Designing a minibinder for archaeal ribonuclease P protein component 1

How can a small protein grip a surface where charged side chains lie among greasy ones? It must cover nonpolar atoms while compensating polar groups for the water they lose. That is the problem posed by this site on ribonuclease P protein component 1, from Archaea.

Target sequence: MNPYLTDVIGTSVKIIKHSDSTIVGLEGRVVDERKNILTIETTRGERIVPKTSGILLIGDQEVILERMRLRPEDKMKKTRRKGRR

Starting binder, 86 residues: GTYFGKLYLNGHAVVDDPDEMILVLQQASKNDLRLFVADDNQIVMYDVSKEDLIKRPYYVGNYRVNILEVVEENGRLRATYRVVRQ

Predicted structure:
Amino acid sequence: MNPYLTDVIGTSVKIIKHSDSTIVGLEGRVVDERKNILTIETTRGERIVPKTSGILLIGDQEVILERMRLRPEDKMKKTRRKGRR
Amino acid sequence: GTYFGKLYLNGHAVVDDPDEMILVLQQASKNDLRLFVADDNQIVMYDVSKEDLIKRPYYVGNYRVNILEVVEENGRLRATYRVVRQ
Repeated sequence: MNPYLTDVIGTSVKIIKHSDSTIVGLEGRVVDERKNILTIETTRGERIVPKTSGILLIGDQEVILERMRLRPEDKMKKTRRKGRR
Repeated sequence: GTYFGKLYLNGHAVVDDPDEMILVLQQASKNDLRLFVADDNQIVMYDVSKEDLIKRPYYVGNYRVNILEVVEENGRLRATYRVVRQ
């Protein structure tokens, strides 16, 4: 899958780098995703992970968190909302 | 517009005006909190003590955020916020 083109809801992930050091090492399943945050279900409950400077691990794939904020679908949603025709 | 709401420790709050603005409050250390404020273009991180959270504004893009009150509710920290888009 391409995590820069589609959301990662339902995947198992680990935060291996993050600007907030308290989030590093967080591991769980992505249960929700917005433009700027991931919600991760862990054994200790749900945690909110801002898509700041950092690295998300999905399987063996390292994913740049900040790049996950730049998906084309967010731009398309704004255009569709206008209803220009 | 002006928006009010509640933000729990380790939780988030969303303001749609008309773009999504997000607040996230985390524990940074024993006495320090970390507030993330995000708009459509950027995420800004502030490290602030629990006692100082109400004492200053926070900014991202065209948004100004104030924390008006911080209370403990059933062992969980809750902040009341005001967001103004300029």

All structures and outcomes here are predictions from a model, untested by experiment. Each candidate is made from, and compared with, the best design so far, called the incumbent.

Problem 1. Binder loop residue P18 grazes target R81. Does P18D strengthen or weaken the modelled complex?

Solution. It strengthens it, and P18D is kept. D18 only brushes target K78, but binder D17 gains a salt bridge to target R34, and binder E20 gains contacts with target K35 and N36. Binder V24 loses target P50. The benefit may be indirect, through a repositioned loop.

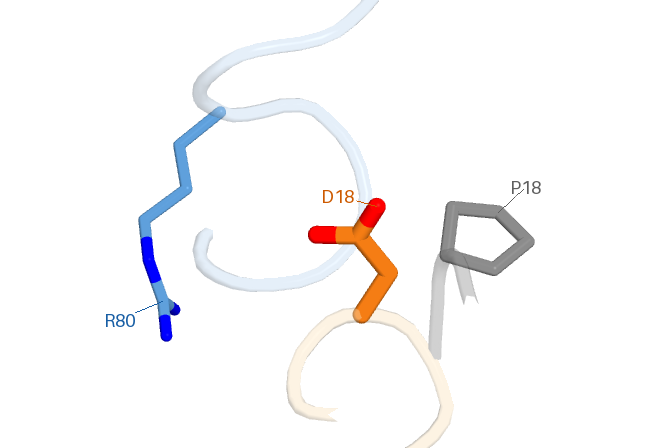
P18D near target R80, with the old binder laid onto the new pose, the old side chain gray, the new orange and target residues blue. Each close-up shows one of several predicted models, with close polar atoms joined by dashes; a bond that most other predictions lack is treated as absent in the text.

Problem 2. Binder V14, in strand 2, rests against target R34. Would V14Y be expected to raise or lower binding?

Solution. Lower it sharply, most likely. No reliable bound arrangement emerges, perhaps because the ring is too bulky.

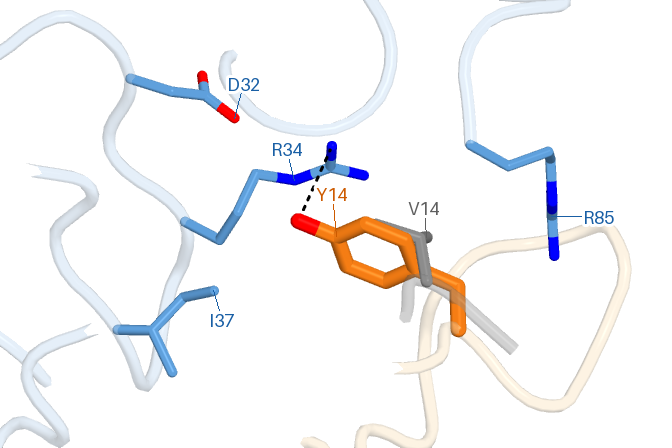
V14Y with target D32, R34, I37 and R85.

Problem 3. Binder loop residue D17 forms a salt bridge with target R34. Is the D17Y variant a weaker or stronger partner?

Solution. Far weaker, the prediction suggests, with no dependable placement on the target. Losing the charge pair is a plausible cause.

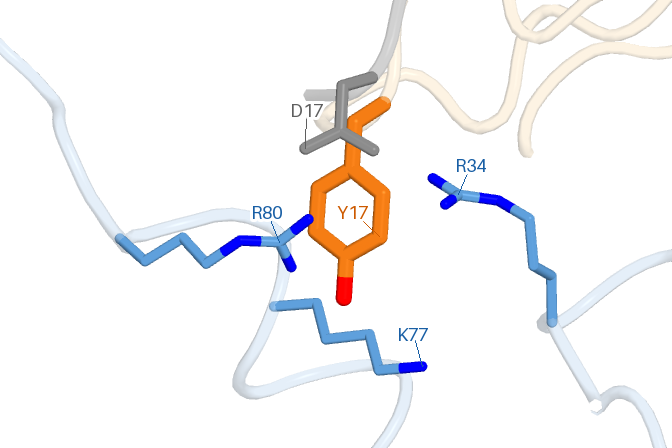
D17Y laid onto the earlier pose, with target R34, K77 and R80.

Problem 4. Binder I22, in strand 3, lies against target R34 and I37, while binder loop residue D40 pairs with target K35 and K78. What would you anticipate from I22V with D40H?

Solution. A decline in predicted binding. V22 scarcely reaches target I37, and H40 keeps a backbone hydrogen bond to target K35 but loses the salt bridges. Reduced packing, lost charge or both could be responsible.

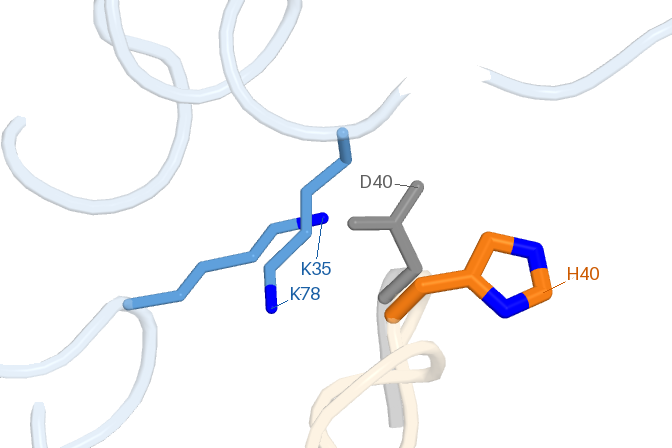
D40H with target K35 and K78.

Problem 5. Binder I22 contacts target R34 and I37, and binder M45, in strand 5, skims target S19. Say whether I22Y with M45Q raises binding.

Solution. It doesn't; predicted binding falls steeply, and the binder's position becomes uncertain. Tyrosine may crowd the interface, though neither substitution is isolated.

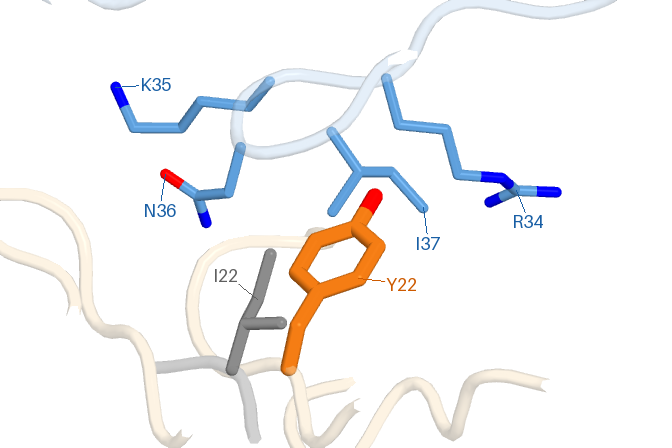
I22Y with target R34, K35, N36 and I37.

Problem 6. Binder G11, in strand 2, lightly touches target I48. Does G11T strengthen or weaken the modelled complex?

Solution. It does neither, so the incumbent stays. Threonine makes the same marginal contact, suggesting room for a small side chain but little reward.

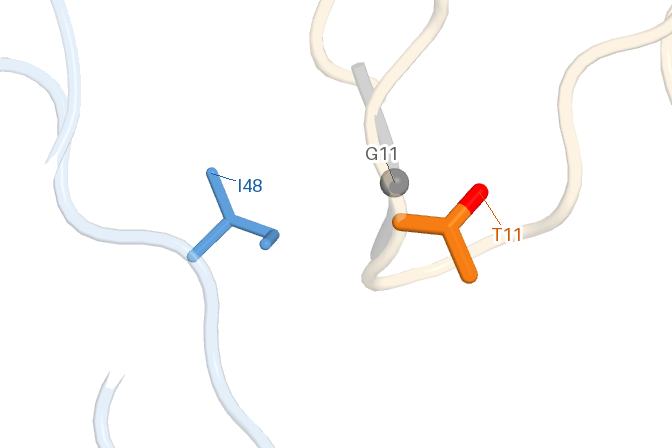
G11T with target I48.

Problem 7. The binder's own R34, in strand 4, forms a salt bridge with target D20. Would R34A be expected to raise or lower binding?

Solution. Neither; binding would likely be unchanged, and arginine stays. The bridge disappears, but binder V24, F36 and M45 gain contacts with target P50, H18 and S19 respectively, which may compensate.

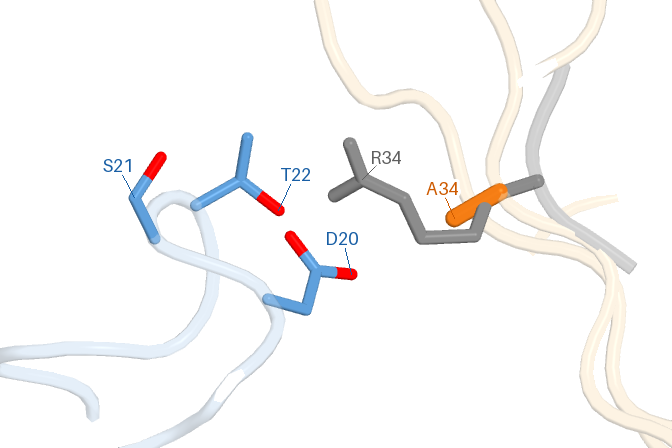
Binder R34A with target D20, S21 and T22.

Problem 8. In binder strand 4, L33 has no lasting target contact, while F36 sits against target D20, P50 and T52. Does L33F with F36Y make a weaker or stronger partner?

Solution. Stronger, it appears from the model, and both are kept. Y36 preserves the ring's contacts and adds a hydrogen bond to target D20. Its hydroxyl is a likely contributor, although F33, still without steady target contact, could act through the fold.

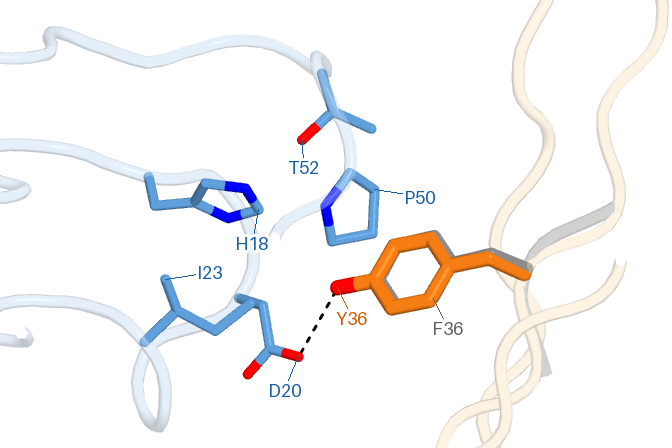
F36Y with target H18, D20, I23, P50 and T52.

Problem 9. Binder D17 pairs with target R34, and binder Q26, in strand 3, hydrogen-bonds to the backbone of target I48. What would you anticipate from D17E with Q26R?

Solution. An improvement in predicted binding, and both join the incumbent. E17 keeps the salt bridge. R26 pairs with target D20, hydrogen-bonds to the side chain and backbone of target T22, and leans on target I23. Binder N10 also meets target R47. Arginine's reach and charge plausibly help, but its share cannot be separated.

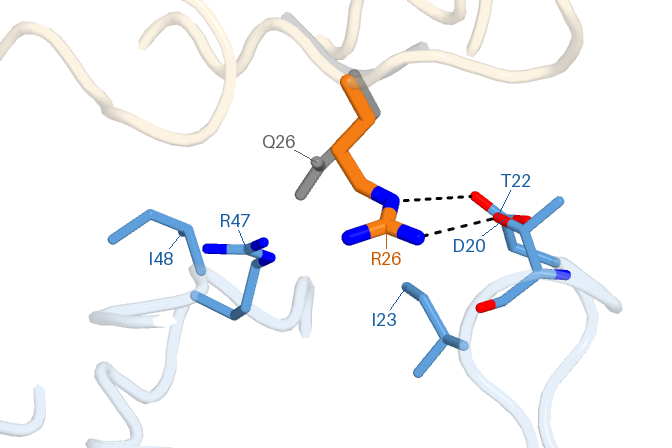
Q26R with target D20, T22, I23, R47 and I48.

Problem 10. Binder R26 engages target D20, T22 and I23, while binder I43, in strand 5, nestles among target N36, K51, T52 and R69. Say whether R26H with I43V raises binding.

Solution. It doesn't; it lowers predicted binding greatly. H26 hydrogen-bonds to target D20 and the I48 backbone, but loses the salt bridge and the bonds to target T22. V43 loses target K51. Both shorter side chains may contribute.

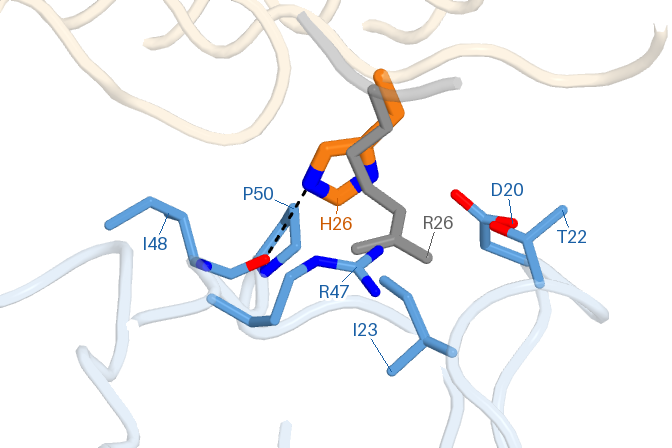
R26H with target D20, T22, I23, I48 and P50.

Problem 11. Binder E20, in strand 3, pairs with target R34, touches target K35 and makes a backbone hydrogen bond to target N36. Does E20H strengthen or weaken the modelled complex?

Solution. It does neither, and E20 remains. Histidine loses target R34 but keeps the other contacts, so this salt bridge seems dispensable.

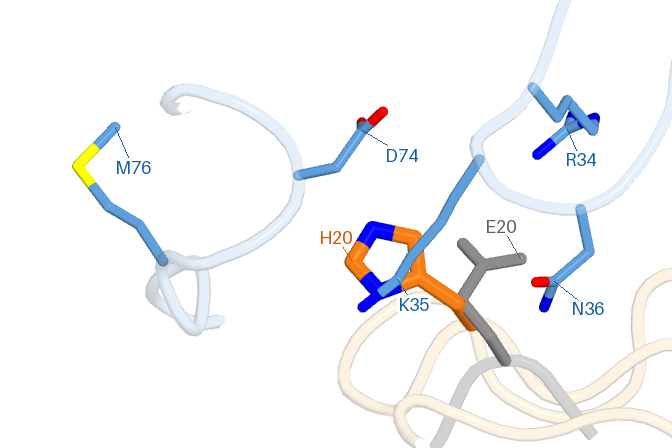
E20H with target R34, K35 and N36.

Problem 12. Binder G11 grazes target I48, and binder R34 pairs with target D20. Would G11M with R34N be expected to raise or lower binding?

Solution. Lower it, most likely. M11 hardly engages target I48, N34 offers target D20 only a hydrogen bond, and binder N10 loses target R47. Since R34A is tolerated, methionine's bulk is a suspect, but asparagine may carry its own cost.

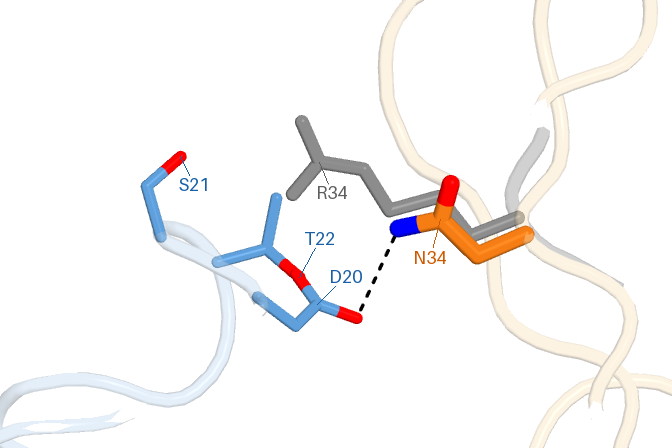
Binder R34N with target D20, S21 and T22.

Problem 13. Binder E17 pairs with target R34, and binder I43 contacts target N36, K51, T52 and R69. Does E17D with I43V make a weaker or stronger partner?

Solution. Weaker, the model suggests. D17 retains the salt bridge, while V43 loses target K51 and R69. That points toward lost packing, without excluding an effect of the shorter acid.

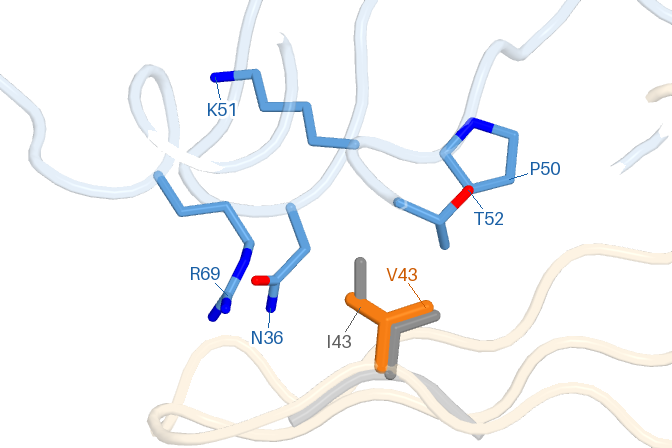
I43V with target N36, K51, T52 and R69.

Problem 14. In binder strand 2, N10 lies against target R47 and V14 against target R34. What would you anticipate from N10S with V14Q?

Solution. A large decline in computed binding. S10 merely brushes target I48, and Q14 scarcely meets target R34, which also loses its salt bridge to binder E20 and its contact with binder I22. Disturbed packing around that arginine may explain the drop, though either substitution could matter.

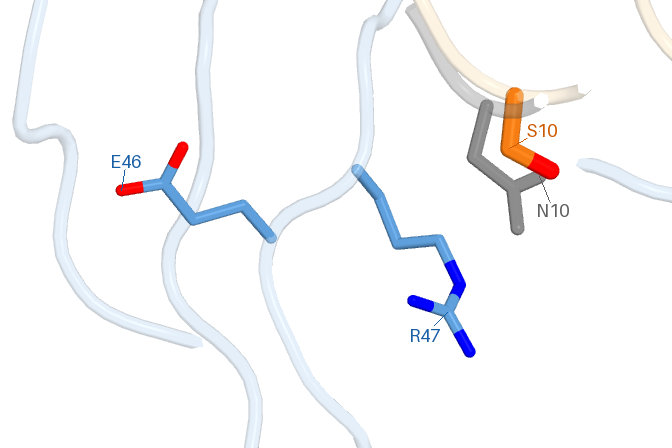
N10S with target E46 and R47.

Problem 15. Binder V24, in strand 3, rests on target I48. Say whether V24K raises binding.

Solution. It doesn't; predicted binding drops heavily, and no convincing complex forms in the model. A long, charged side chain probably suits this nonpolar patch poorly.

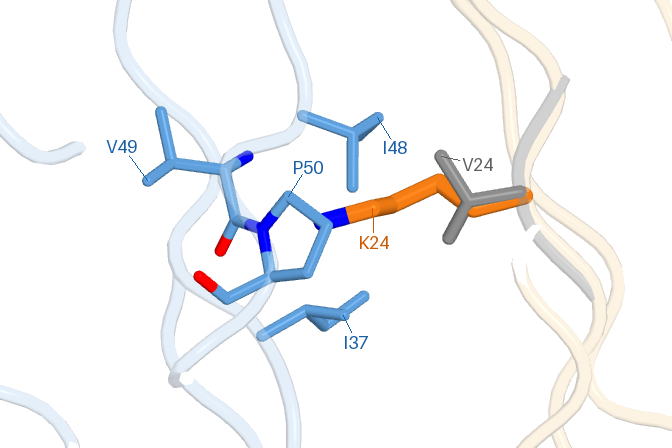
V24K laid onto the earlier pose, with target I37, I48, V49 and P50.

Problem 16. Binder Q27, in strand 3, skims target T22, while binder Y36 hydrogen-bonds to target D20 and covers target P50. Does Q27T with Y36R strengthen or weaken the modelled complex?

Solution. It weakens it severely, leaving no trustworthy contacts to inspect. Loss of the aromatic ring is a reasonable guess, but Q27T is not tested alone.

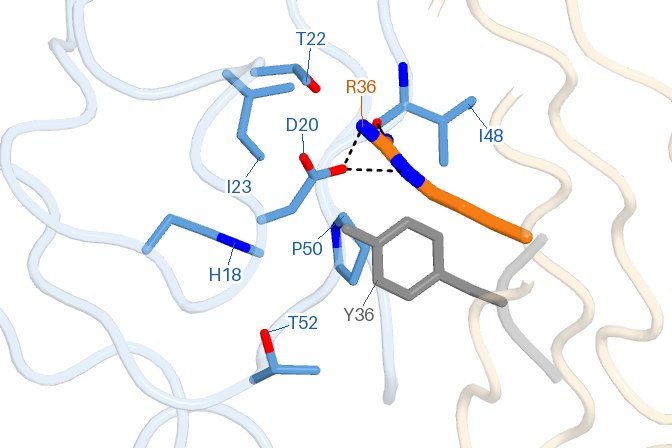
Y36R with target H18, D20, P50 and T52.

The best design is candidate 9, carrying D17E, P18D, Q26R, L33F and F36Y. Its interface is confidently modelled, and it is predicted to bind far better than the starting binder.

Final sequence: GTYFGKLYLNGHAVVDEDDEMILVLRQASKNDFRLYVADDNQIVMYDVSKEDLIKRPYYVGNYRVNILEVVEENGRLRATYRVVRQ

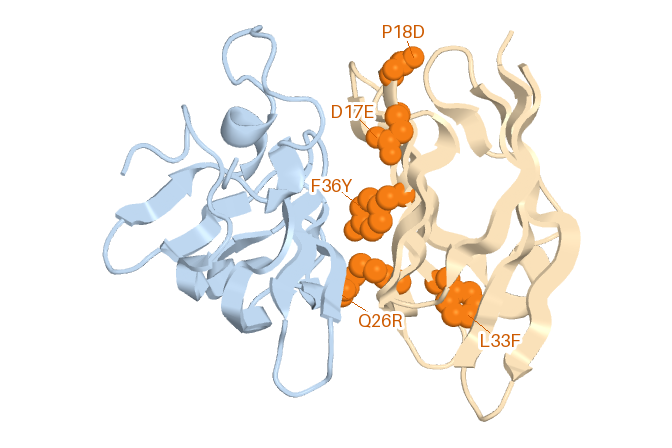
The final complex, with the target pale blue, the binder pale orange and side chains that differ from the start as orange spheres.

The predictions favor compact nonpolar side chains at binder positions 14, 22 and 24, here valine, isoleucine and valine, against target R34, I37 and I48. They also lean toward isoleucine at binder position 43, beside target N36, K51, T52 and R69. Around this packing they favor complementary polar groups: binder R26 and Y36 toward target D20, an acid at binder position 17 toward target R34, aspartate next door at 18, and binder D40 toward target K35. The preferences at binder positions 22, 26, 36, 40 and 43 rest on paired substitutions and are less certain.

Not every salt bridge is needed, since those of binder E20 and R34 can each go with little predicted change. What the predictions most clearly disfavor in the binder is a bulky ring at 14, tyrosine in place of the acid at 17, and lysine at 24, facing the target's nonpolar patch.